Fitting a nanobody to a mixed polar and nonpolar helical surface

The site considered here sets a binder two problems at once. Part of it is a greasy patch formed by helices, which rewards nonpolar side chains that fill space without crowding. Around that patch lie charged side chains, a hydroxyl group and stretches of exposed backbone, which reward precisely placed hydrogen bonds. The target is Methyltransferase type 11 from Bacteroidota, and the sequence shown may be only one domain of it. The binder is a nanobody, a single antibody domain that makes contact mostly through three loops, CDR1 to CDR3. Structures and outcomes alike are computed, not measured, so experiments could tell a different story.

Target sequence: MIKVFKTNVNHPTDSDYLLEKVLMEKYPGFKINFDLEDCDNILRMEGSDFSTNDVVVLLDSCGFLCEELE
Starting nanobody: QVQLVESGGGLVQAGGSLRLSCTASGYDFVVPQMAWYRQAPGKERELVAAITIVGRIRYADSVKGRFTISRDNTKNTVSLQMDSLKPEDTAVYYCNADVAFRGEPGVYEFWGQGTQVTVSS

Predicted structure:
């Protein structure tokens, strides 16, 4: 399952921290990356079935906006 | 399972200082946000300060400039330095945390048991 999100994560320090200390810890074995060169600050997640709303809530709890893209 | 362990409350004279501490202990979790709330007798519980795992901070207007929140992400410890205390700061202070468990859906909210802060005039 592959899902893509628009975020307001716009600095490499924040994206690196979120990836290493939050996302990869909560979603072990997932393929996860940010594309901060994209104007939408894209978060891409690939793995077993997961709730996209859970990702939105998680990023909100970390202080960031997150919206699933269709 | 996560437990929030609070410390540092007590009795202090107006103009004094206290430092509250709270540690989230357990296994296989991350803590996106930690916060302090307070509840005075006959009042609703109110946010005092919150800090996210990336260091973004919010304060209630009533404590801004007097209280300082910080966290140690290695220990999942949140602290609240309370300076220039006033009698109206008298309340039970509660540690609060948003917790996300490894390999599980959702973000869960946990509360400490509270610690009494009393500021005498």
């Amino acid at each position: 399952m592959i899902k893509v999100f628009k975020t307001n994560v716009n600095h490499p320090t924040d994206s690196d921290y979120l990836l290493e200390k939050v996302l990869m810890e909560k979603y072990p074995g997932f393929k996860i990356n940010f594309d901060l060169e994209d104007c939408d600050n894209i978060l891409r997640m690939e793995g077993s079935d997961f709730s996209t709303n859970d990702v939105v809530v998680l990023l909100d709890s970390c202080g960031f906006l997150c919206e699933e893209l269709e | 399972q996560v437990q929030l362990v609070e410390s540092g409350g007590g009795l202090v004279q107006a103009g004094g200082s206290l430092r509250l501490s709270c540690t989230a202990s357990g296994y296989d979790f991350v803590v996106p946000q930690m916060a302090w709330y307070r509840q005075a007798p006959g009042k609703e519980r109110e946010l005092v300060a919150a800090i996210t795992i990336v260091g973004r901070i919010r304060y209630a207007d009533s404590v801004k400039g007097r209280f300082t929140i910080s966290r140690d992400n290695t220990k999942n410890t949140v602290s609240l330095q309370m300076d220039s205390l006033k009698p109206e700061d008298t309340a039970v202070y509660y540690c609060n945390a948003d917790v996300a468990f490894r390999g599980e859906p959702g973000v869960y909210e946990f509360w400490g048991q509270g610690t009494q802060v009393t500021v005498s005039s």

Numbering simply counts along each chain. Each mutant is built on the best design so far and replaces it only if it is predicted to bind better.

The first mutant is I53N + D98T. In the binder, Ile53 of CDR2 packs on the target's Tyr17, Val22 and Cys62, while Asp98 of CDR3 hydrogen-bonds to the target's Ser61 and packs on it. Per the run, I53N + D98T appears to compromise binding severely. The model can no longer place the binder with confidence, so there are no new contacts to read. Polar Asn is probably a poor match for the largely nonpolar surroundings of Ile53, but the pair cannot be separated.

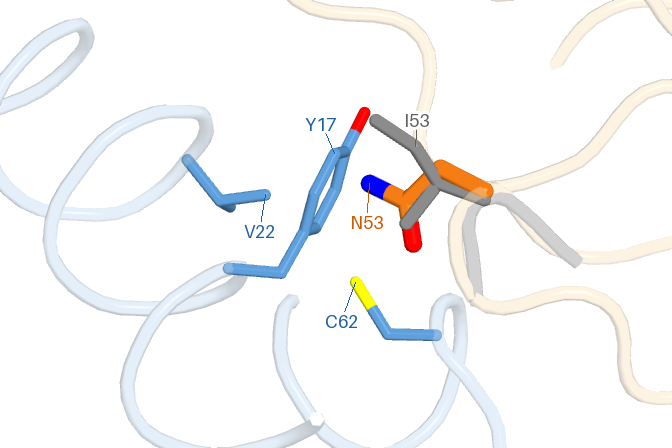
Close-up of I53N, with the old side chain gray, the new one orange and the target's Tyr17, Val22 and Cys62 blue. Dashes in these pictures mark polar contacts in a single prediction; the description keeps to bonds found in a majority of the models.

The next mutant is D98S alone, which tests the binder's contact with the target's Ser61 directly. The predicted effect of D98S on binding is strongly detrimental. Again no reliable placement emerges. Ser is smaller than Asp and carries no charge, so it probably makes a weaker partner for the target's Ser61.

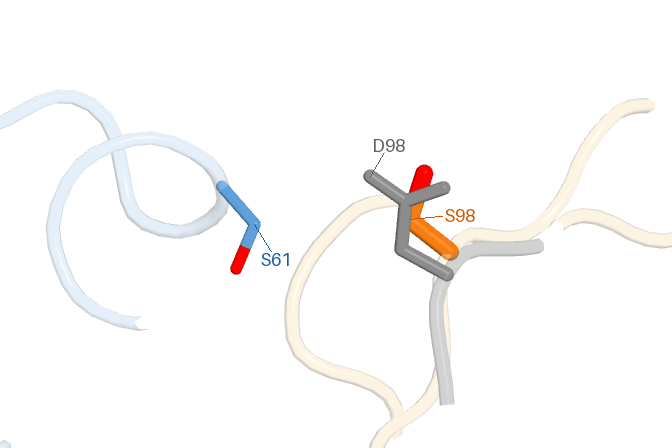
Close-up of D98S with the target's Ser61.

P32F + D98N comes next. Pro32, in CDR1, packs on the target's Ser61 and Cys62, and Asp98 holds Ser61 as before. Modeling suggests that, upon P32F + D98N, the binder loses a great deal of affinity for the target. The mutant's position is too uncertain to describe its contacts. Asn is close to Asp in size but lacks its charge, which may matter here, although bulky Phe32 could be just as much to blame.

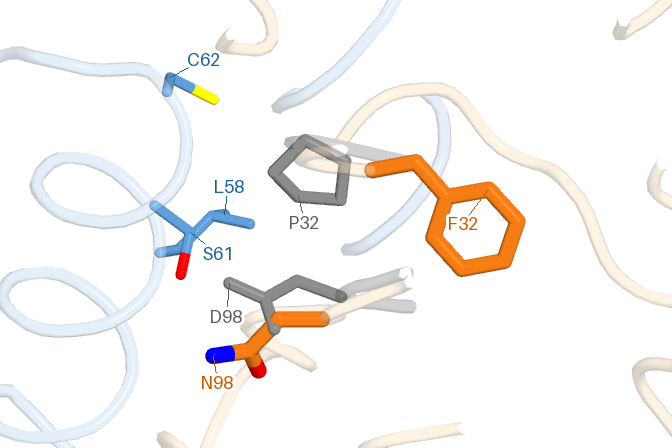
Close-up of P32F and D98N, the variant laid onto the earlier design's pose, with the target's Leu58, Ser61 and Cys62.

Two CDR3 swaps follow, R102P + V107L. Arg102 forms a salt bridge with the target's Glu25 and packs on its Pro28, and Val107 packs on the target's Val57 and Leu58. Per the run, R102P + V107L appears to boost binding, and both swaps are carried forward. Pro102 keeps the contact with Pro28 but gives up the salt bridge, Leu107 still packs on Val57 and Leu58, and the binder's Gly103 loses a backbone hydrogen bond to the target's Lys26. The larger nonpolar Leu may fill the space beside Val57 and Leu58 better, but the gain belongs to the pair.

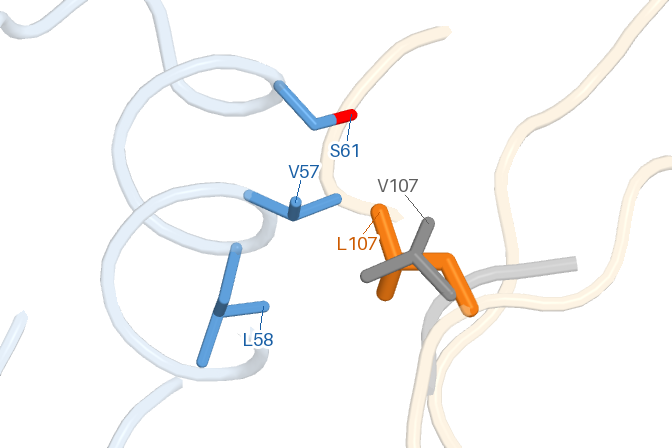
Close-up of V107L with the target's Val57, Leu58 and Ser61.

The next mutant is P32S + R56S. Pro32 packs on the target's Ser61 and Cys62. Arg56, in CDR2, uses its side chain to hydrogen-bond to the backbone of the target's Gly63 and also packs on Phe64. The predicted effect of P32S + R56S on binding is strongly detrimental. No dependable pose remains. Ser is much shorter than Arg and probably cannot replace its reach, though this mutant does not show which swap does the damage.

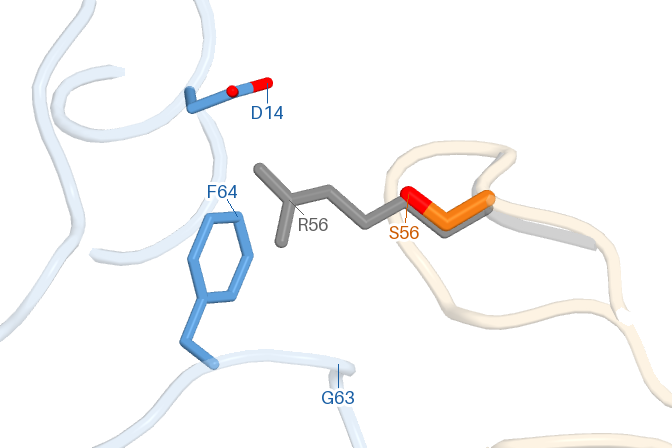
Close-up of R56S, the variant laid onto the earlier design's pose, with the target's Asp14, Gly63 and Phe64.

T52W is tried by itself. Thr52, in CDR2, packs on the target's Cys62, and its side chain hydrogen-bonds to that residue's backbone. Modeling suggests that, upon T52W, the binder loses much of its affinity for the target. The complex is not modelled with any certainty. Trp is far larger than Thr and lacks its hydroxyl, so it probably both crowds the spot and forfeits the hydrogen bond.

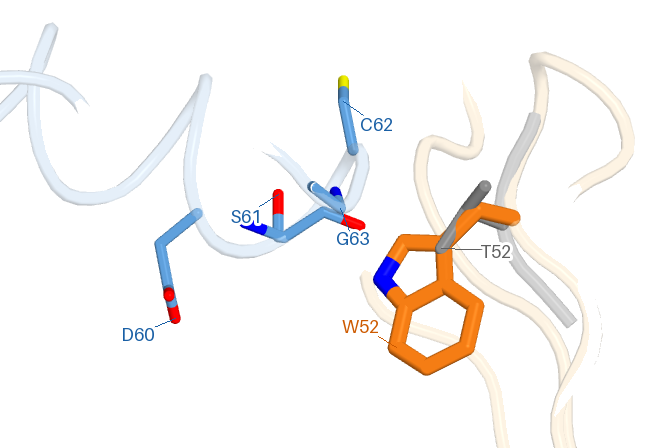
Close-up of T52W with the target's Asp60, Ser61, Cys62 and Gly63.

G103A + L107Y returns to CDR3. In the best design so far, Gly103 only grazes the target's Lys26, while Leu107 packs on Val57 and Leu58. Per the run, G103A + L107Y appears to compromise binding badly. The model offers no trustworthy arrangement. Tyr brings a bulky ring and a polar hydroxyl to a nonpolar spot, a plausible source of trouble, but Ala103 may contribute too.

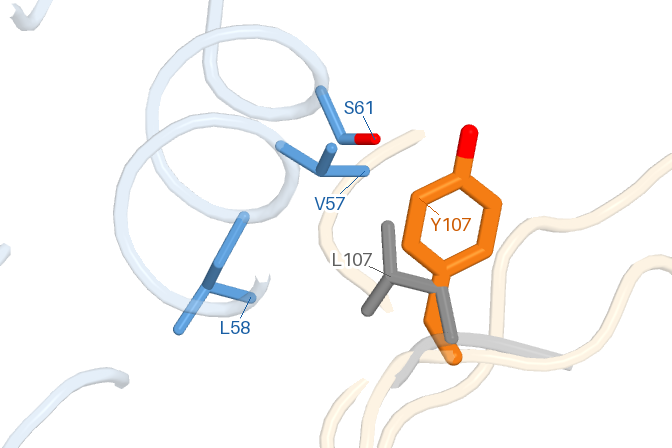
Close-up of L107Y with the target's Val57, Leu58 and Ser61.

T52G + R56G changes two CDR2 residues whose side chains hydrogen-bond to target backbone, Thr52 at Cys62 and Arg56 at Gly63. The predicted effect of T52G + R56G on binding is strongly detrimental. The binder's placement becomes unreliable. Gly has no side chain to make either hydrogen bond, which probably explains much of the loss, though not how it divides between the two positions.

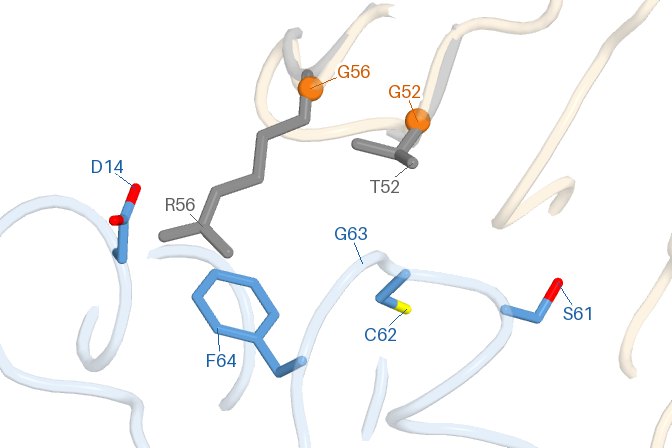
Close-up of R56G and T52G, the variant laid onto the earlier design's pose, with the target's Asp14, Ser61, Cys62, Gly63 and Phe64.

G103Q + E104V alters two neighbors in CDR3. Gly103 barely meets the target's Lys26, and Glu104 hydrogen-bonds to Lys26 through its own backbone. Modeling suggests that, upon G103Q + E104V, the binder gains affinity for the target, and both swaps join the best design so far. Gln103 forms a backbone-to-backbone hydrogen bond with Lys26 and packs on the target's Pro28. Val104 keeps its backbone hydrogen bond, while the binder's Leu107 gives up Leu58 but stays on Val57. Gln has a side chain long enough to add contact where Gly has none, a likely help, though the swaps are untested apart.

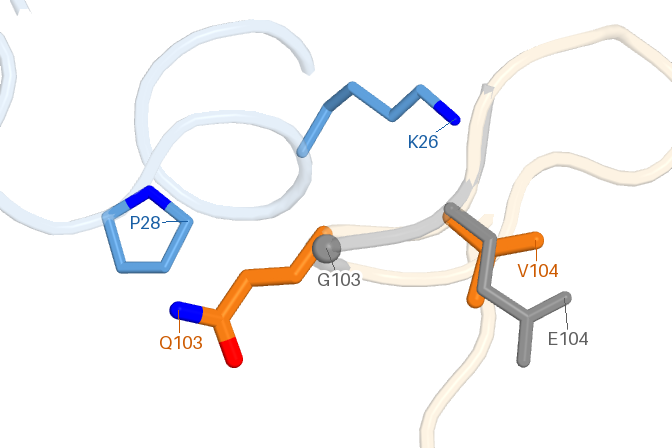
Close-up of G103Q and E104V with the target's Lys26 and Pro28.

T52F + P102L is the next pair. Thr52 still packs on the target's Cys62 and hydrogen-bonds to its backbone, and Pro102 now packs on the target's Glu25. Per the run, T52F + P102L appears to compromise binding severely. No contacts can be assigned with confidence. Like Trp, Phe is bulky and has no hydroxyl to keep the hydrogen bond at Cys62, but the share owed to Leu102 is unknown.

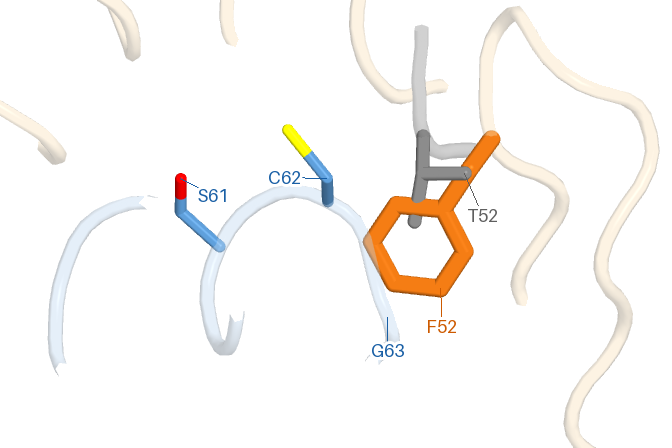
Close-up of T52F with the target's Ser61, Cys62 and Gly63.

V104I is a single swap. Val104 hydrogen-bonds to the target's Lys26 through its backbone. The predicted effect of V104I on binding is neutral, and the best design so far keeps Val104. Ile104 makes the same backbone hydrogen bond, while the binder's Gly106 loses its own to Lys26. Val and Ile are both nonpolar and similar in shape, which probably accounts for the small difference.

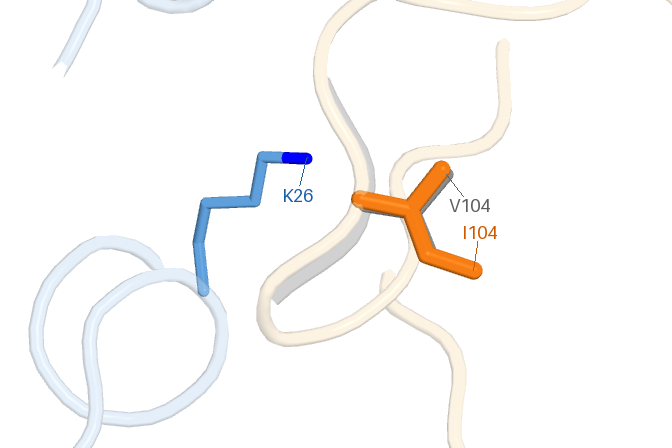
Close-up of V104I with the target's Lys26.

P102R + V104E puts the starting residues back at two CDR3 positions. Pro102 packs on the target's Glu25, and Val104 makes its backbone hydrogen bond to Lys26. Modeling suggests that, upon P102R + V104E, the binder loses a great deal of affinity for the target. Its pose is no longer well determined. Arg102 should attract the oppositely charged Glu25, so simple charge pairing there does not explain the loss.

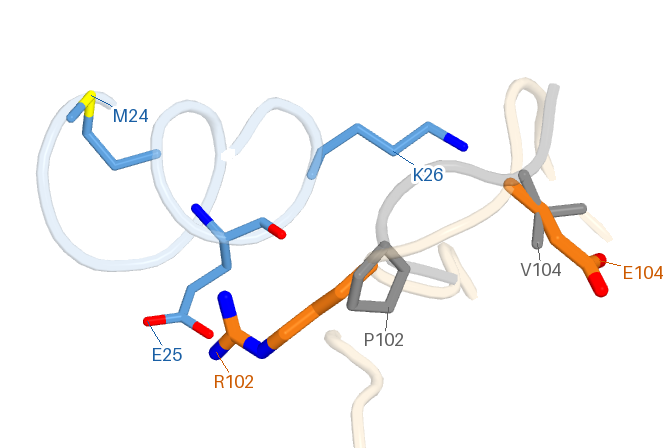
Close-up of P102R and V104E, the variant laid onto the earlier design's pose, with the target's Met24, Glu25 and Lys26.

P32V + G106N joins CDR1 to CDR3. Pro32 packs on the target's Ser61 and Cys62, and Gly106 makes backbone hydrogen bonds to Lys26 and Asp54. Per the run, P32V + G106N appears to compromise binding severely. Yet Val32 and Asn106 keep those contacts, and the binder's Leu107 regains Leu58. Asp98 no longer packs on Ser61, but that alone hardly accounts for so large a drop, and the contacts leave it unexplained.

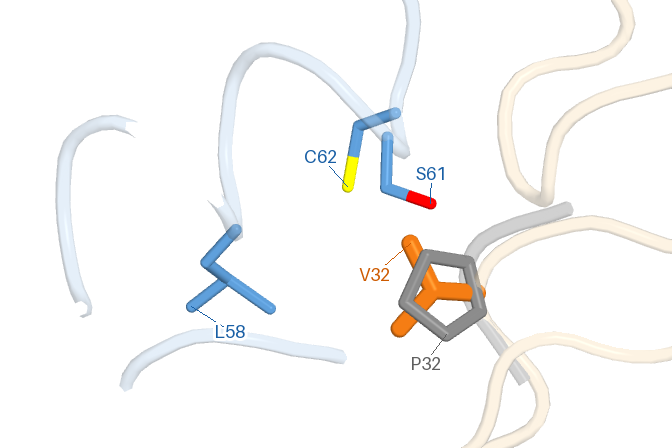
Close-up of P32V with the target's Leu58, Ser61 and Cys62.

D98E + G106L follows. Asp98 hydrogen-bonds to the target's Ser61 and packs on it, and Gly106 has its backbone hydrogen bonds to Lys26 and Asp54. The predicted effect of D98E + G106L on binding is detrimental. Glu98 keeps the hydrogen bond but not the packing, Leu106 keeps both backbone bonds, and the binder's Leu107 again reaches Leu58. Glu preserves the charge of Asp but is longer, so it may fit less neatly against Ser61. Leu106 may also play a part.

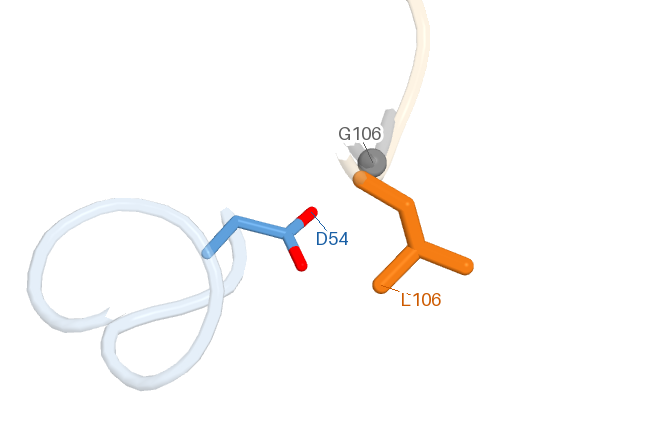
Close-up of G106L with the target's Asp54.

I53L + V104T is next. Ile53 packs on the target's Tyr17, Val22 and Cys62, and Val104 makes its backbone hydrogen bond to Lys26. Modeling suggests that, upon I53L + V104T, the binder loses much of its affinity for the target. The model gives no firm placement. Leu is as nonpolar as Ile but differently branched, so shape may matter at position 53, unless the more polar Thr104 is responsible.

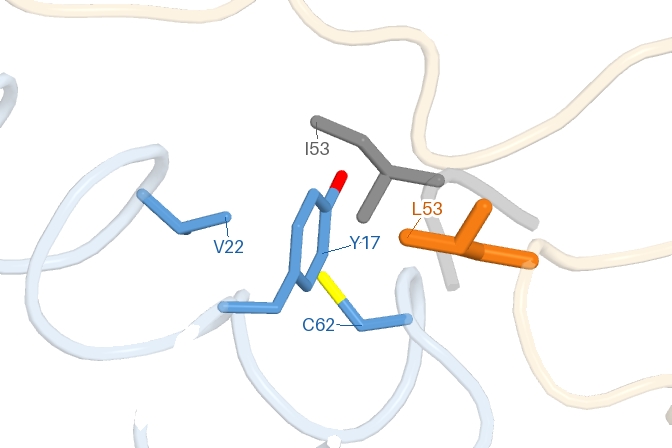
Close-up of I53L with the target's Tyr17, Val22 and Cys62.

P32S now appears alone, replacing the proline that packs on the target's Ser61 and Cys62. Per the run, P32S appears to compromise binding severely, so this swap is enough for a large predicted loss without any change at Arg56. The binder cannot be positioned reliably. Ser is smaller and more polar than Pro, and probably packs less well here.

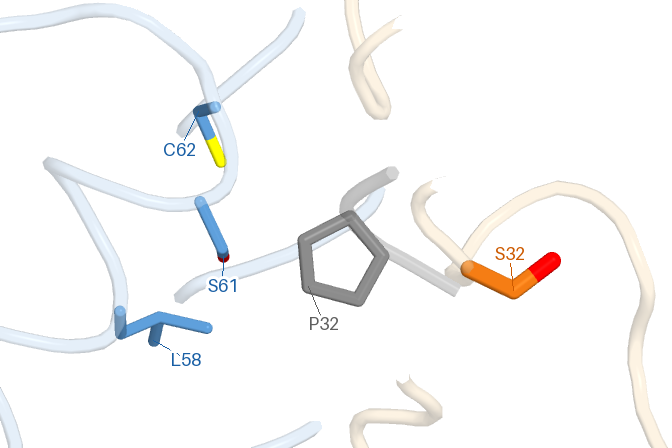
Close-up of P32S with the target's Leu58, Ser61 and Cys62.

R56K + P105T is the next pair. The side chain of Arg56 hydrogen-bonds to the backbone of the target's Gly63, and Pro105 lightly brushes Lys26 and Asp54. The predicted effect of R56K + P105T on binding is strongly detrimental. The whole binder moves: Lys56 packs on the target's Glu25, Thr105 skims Pro12, Ser15 and Asp16, and Asp98 stops packing on Ser61. Lys keeps the positive charge of Arg but not its bond to Gly63, so charge alone is probably not enough at position 56.

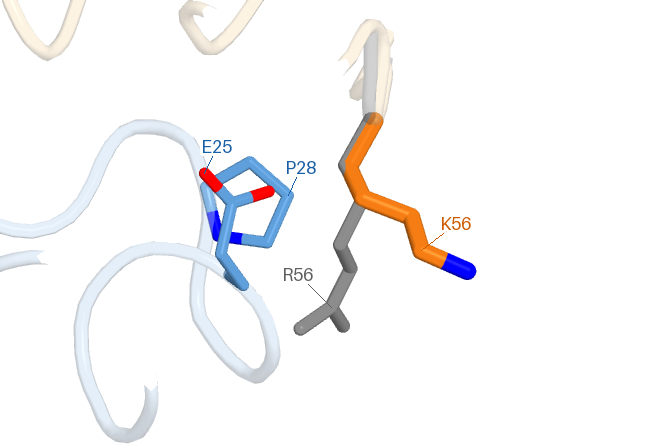
Close-up of R56K, the old binder laid onto the new pose, with the target's Glu25 and Pro28.

V30I is a single swap in CDR1, where Val30 packs on the target's Val22 and Glu25. Modeling suggests that, upon V30I, the binder gains affinity for the target, and Ile30 is carried forward. Ile30 keeps both contacts and adds Lys26, while the binder's Gly106 loses its backbone hydrogen bond to Lys26 but keeps the one to Asp54. The slightly larger nonpolar side chain probably covers more of the target's surface.

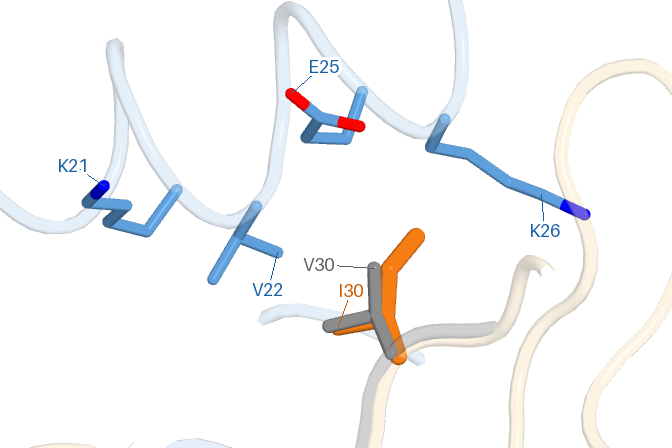
Close-up of V30I with the target's Lys21, Val22, Glu25 and Lys26.

F101Y + L107D changes two more CDR3 residues. Phe101 hydrogen-bonds to the target's Lys26 through its backbone, and Leu107 packs on Val57. Per the run, F101Y + L107D appears to compromise binding severely. No credible set of contacts results. A charged Asp is probably ill suited to nonpolar Val57, though Tyr101 is not cleared.

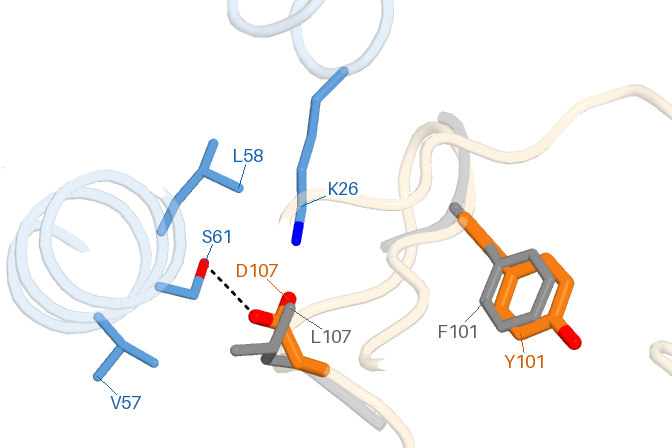
Close-up of L107D and F101Y with the target's Lys26, Val57, Leu58 and Ser61.

The overall best is therefore the design that gained V30I, which also carries R102P, V107L, G103Q and E104V. It is predicted to bind far better than the starting nanobody, and its modelled interface is confident.

Final nanobody: QVQLVESGGGLVQAGGSLRLSCTASGYDFIVPQMAWYRQAPGKERELVAAITIVGRIRYADSVKGRFTISRDNTKNTVSLQMDSLKPEDTAVYYCNADVAFPQVPGLYEFWGQGTQVTVSS

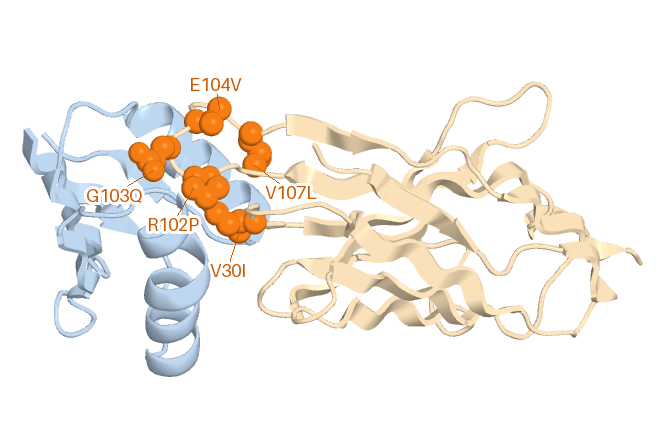
The whole final complex, target pale blue and binder pale orange, with the side chains that differ from the start shown as orange spheres.

What does this target want from a binder? The predictions favor a short acidic side chain at position 98, facing the target's Ser61: Ser alone brings a large predicted loss, and Thr, Asn and Glu also fare worse in pairs. They favor Pro32 against Ser61 and Cys62, where Ser alone is costly and Phe and Val do poorly in company. At position 52 they favor a small side chain with a hydroxyl for the backbone of Cys62. Trp alone is costly there, and Phe and Gly fail in pairs.

Arg56, which reaches the backbone of Gly63, and Ile53, which packs among Tyr17, Val22 and Cys62, also look worth keeping, but every swap at either position came with another. Nonpolar side chains suit the edges of the site. Ile30 improves on Val30 by itself, Val and Ile are nearly interchangeable at 104, and Leu107 belongs to a favorable pair, whereas Tyr and Asp there appear only in unfavorable ones. Pro102 and Gln103 likewise arrive in favorable pairs, so their separate worth is unsettled. The predictions advise against bulk at position 52, against losing the acid at 98, and against trusting preserved contacts alone, since P32V + G106N keeps most of them and is still predicted to bind far worse.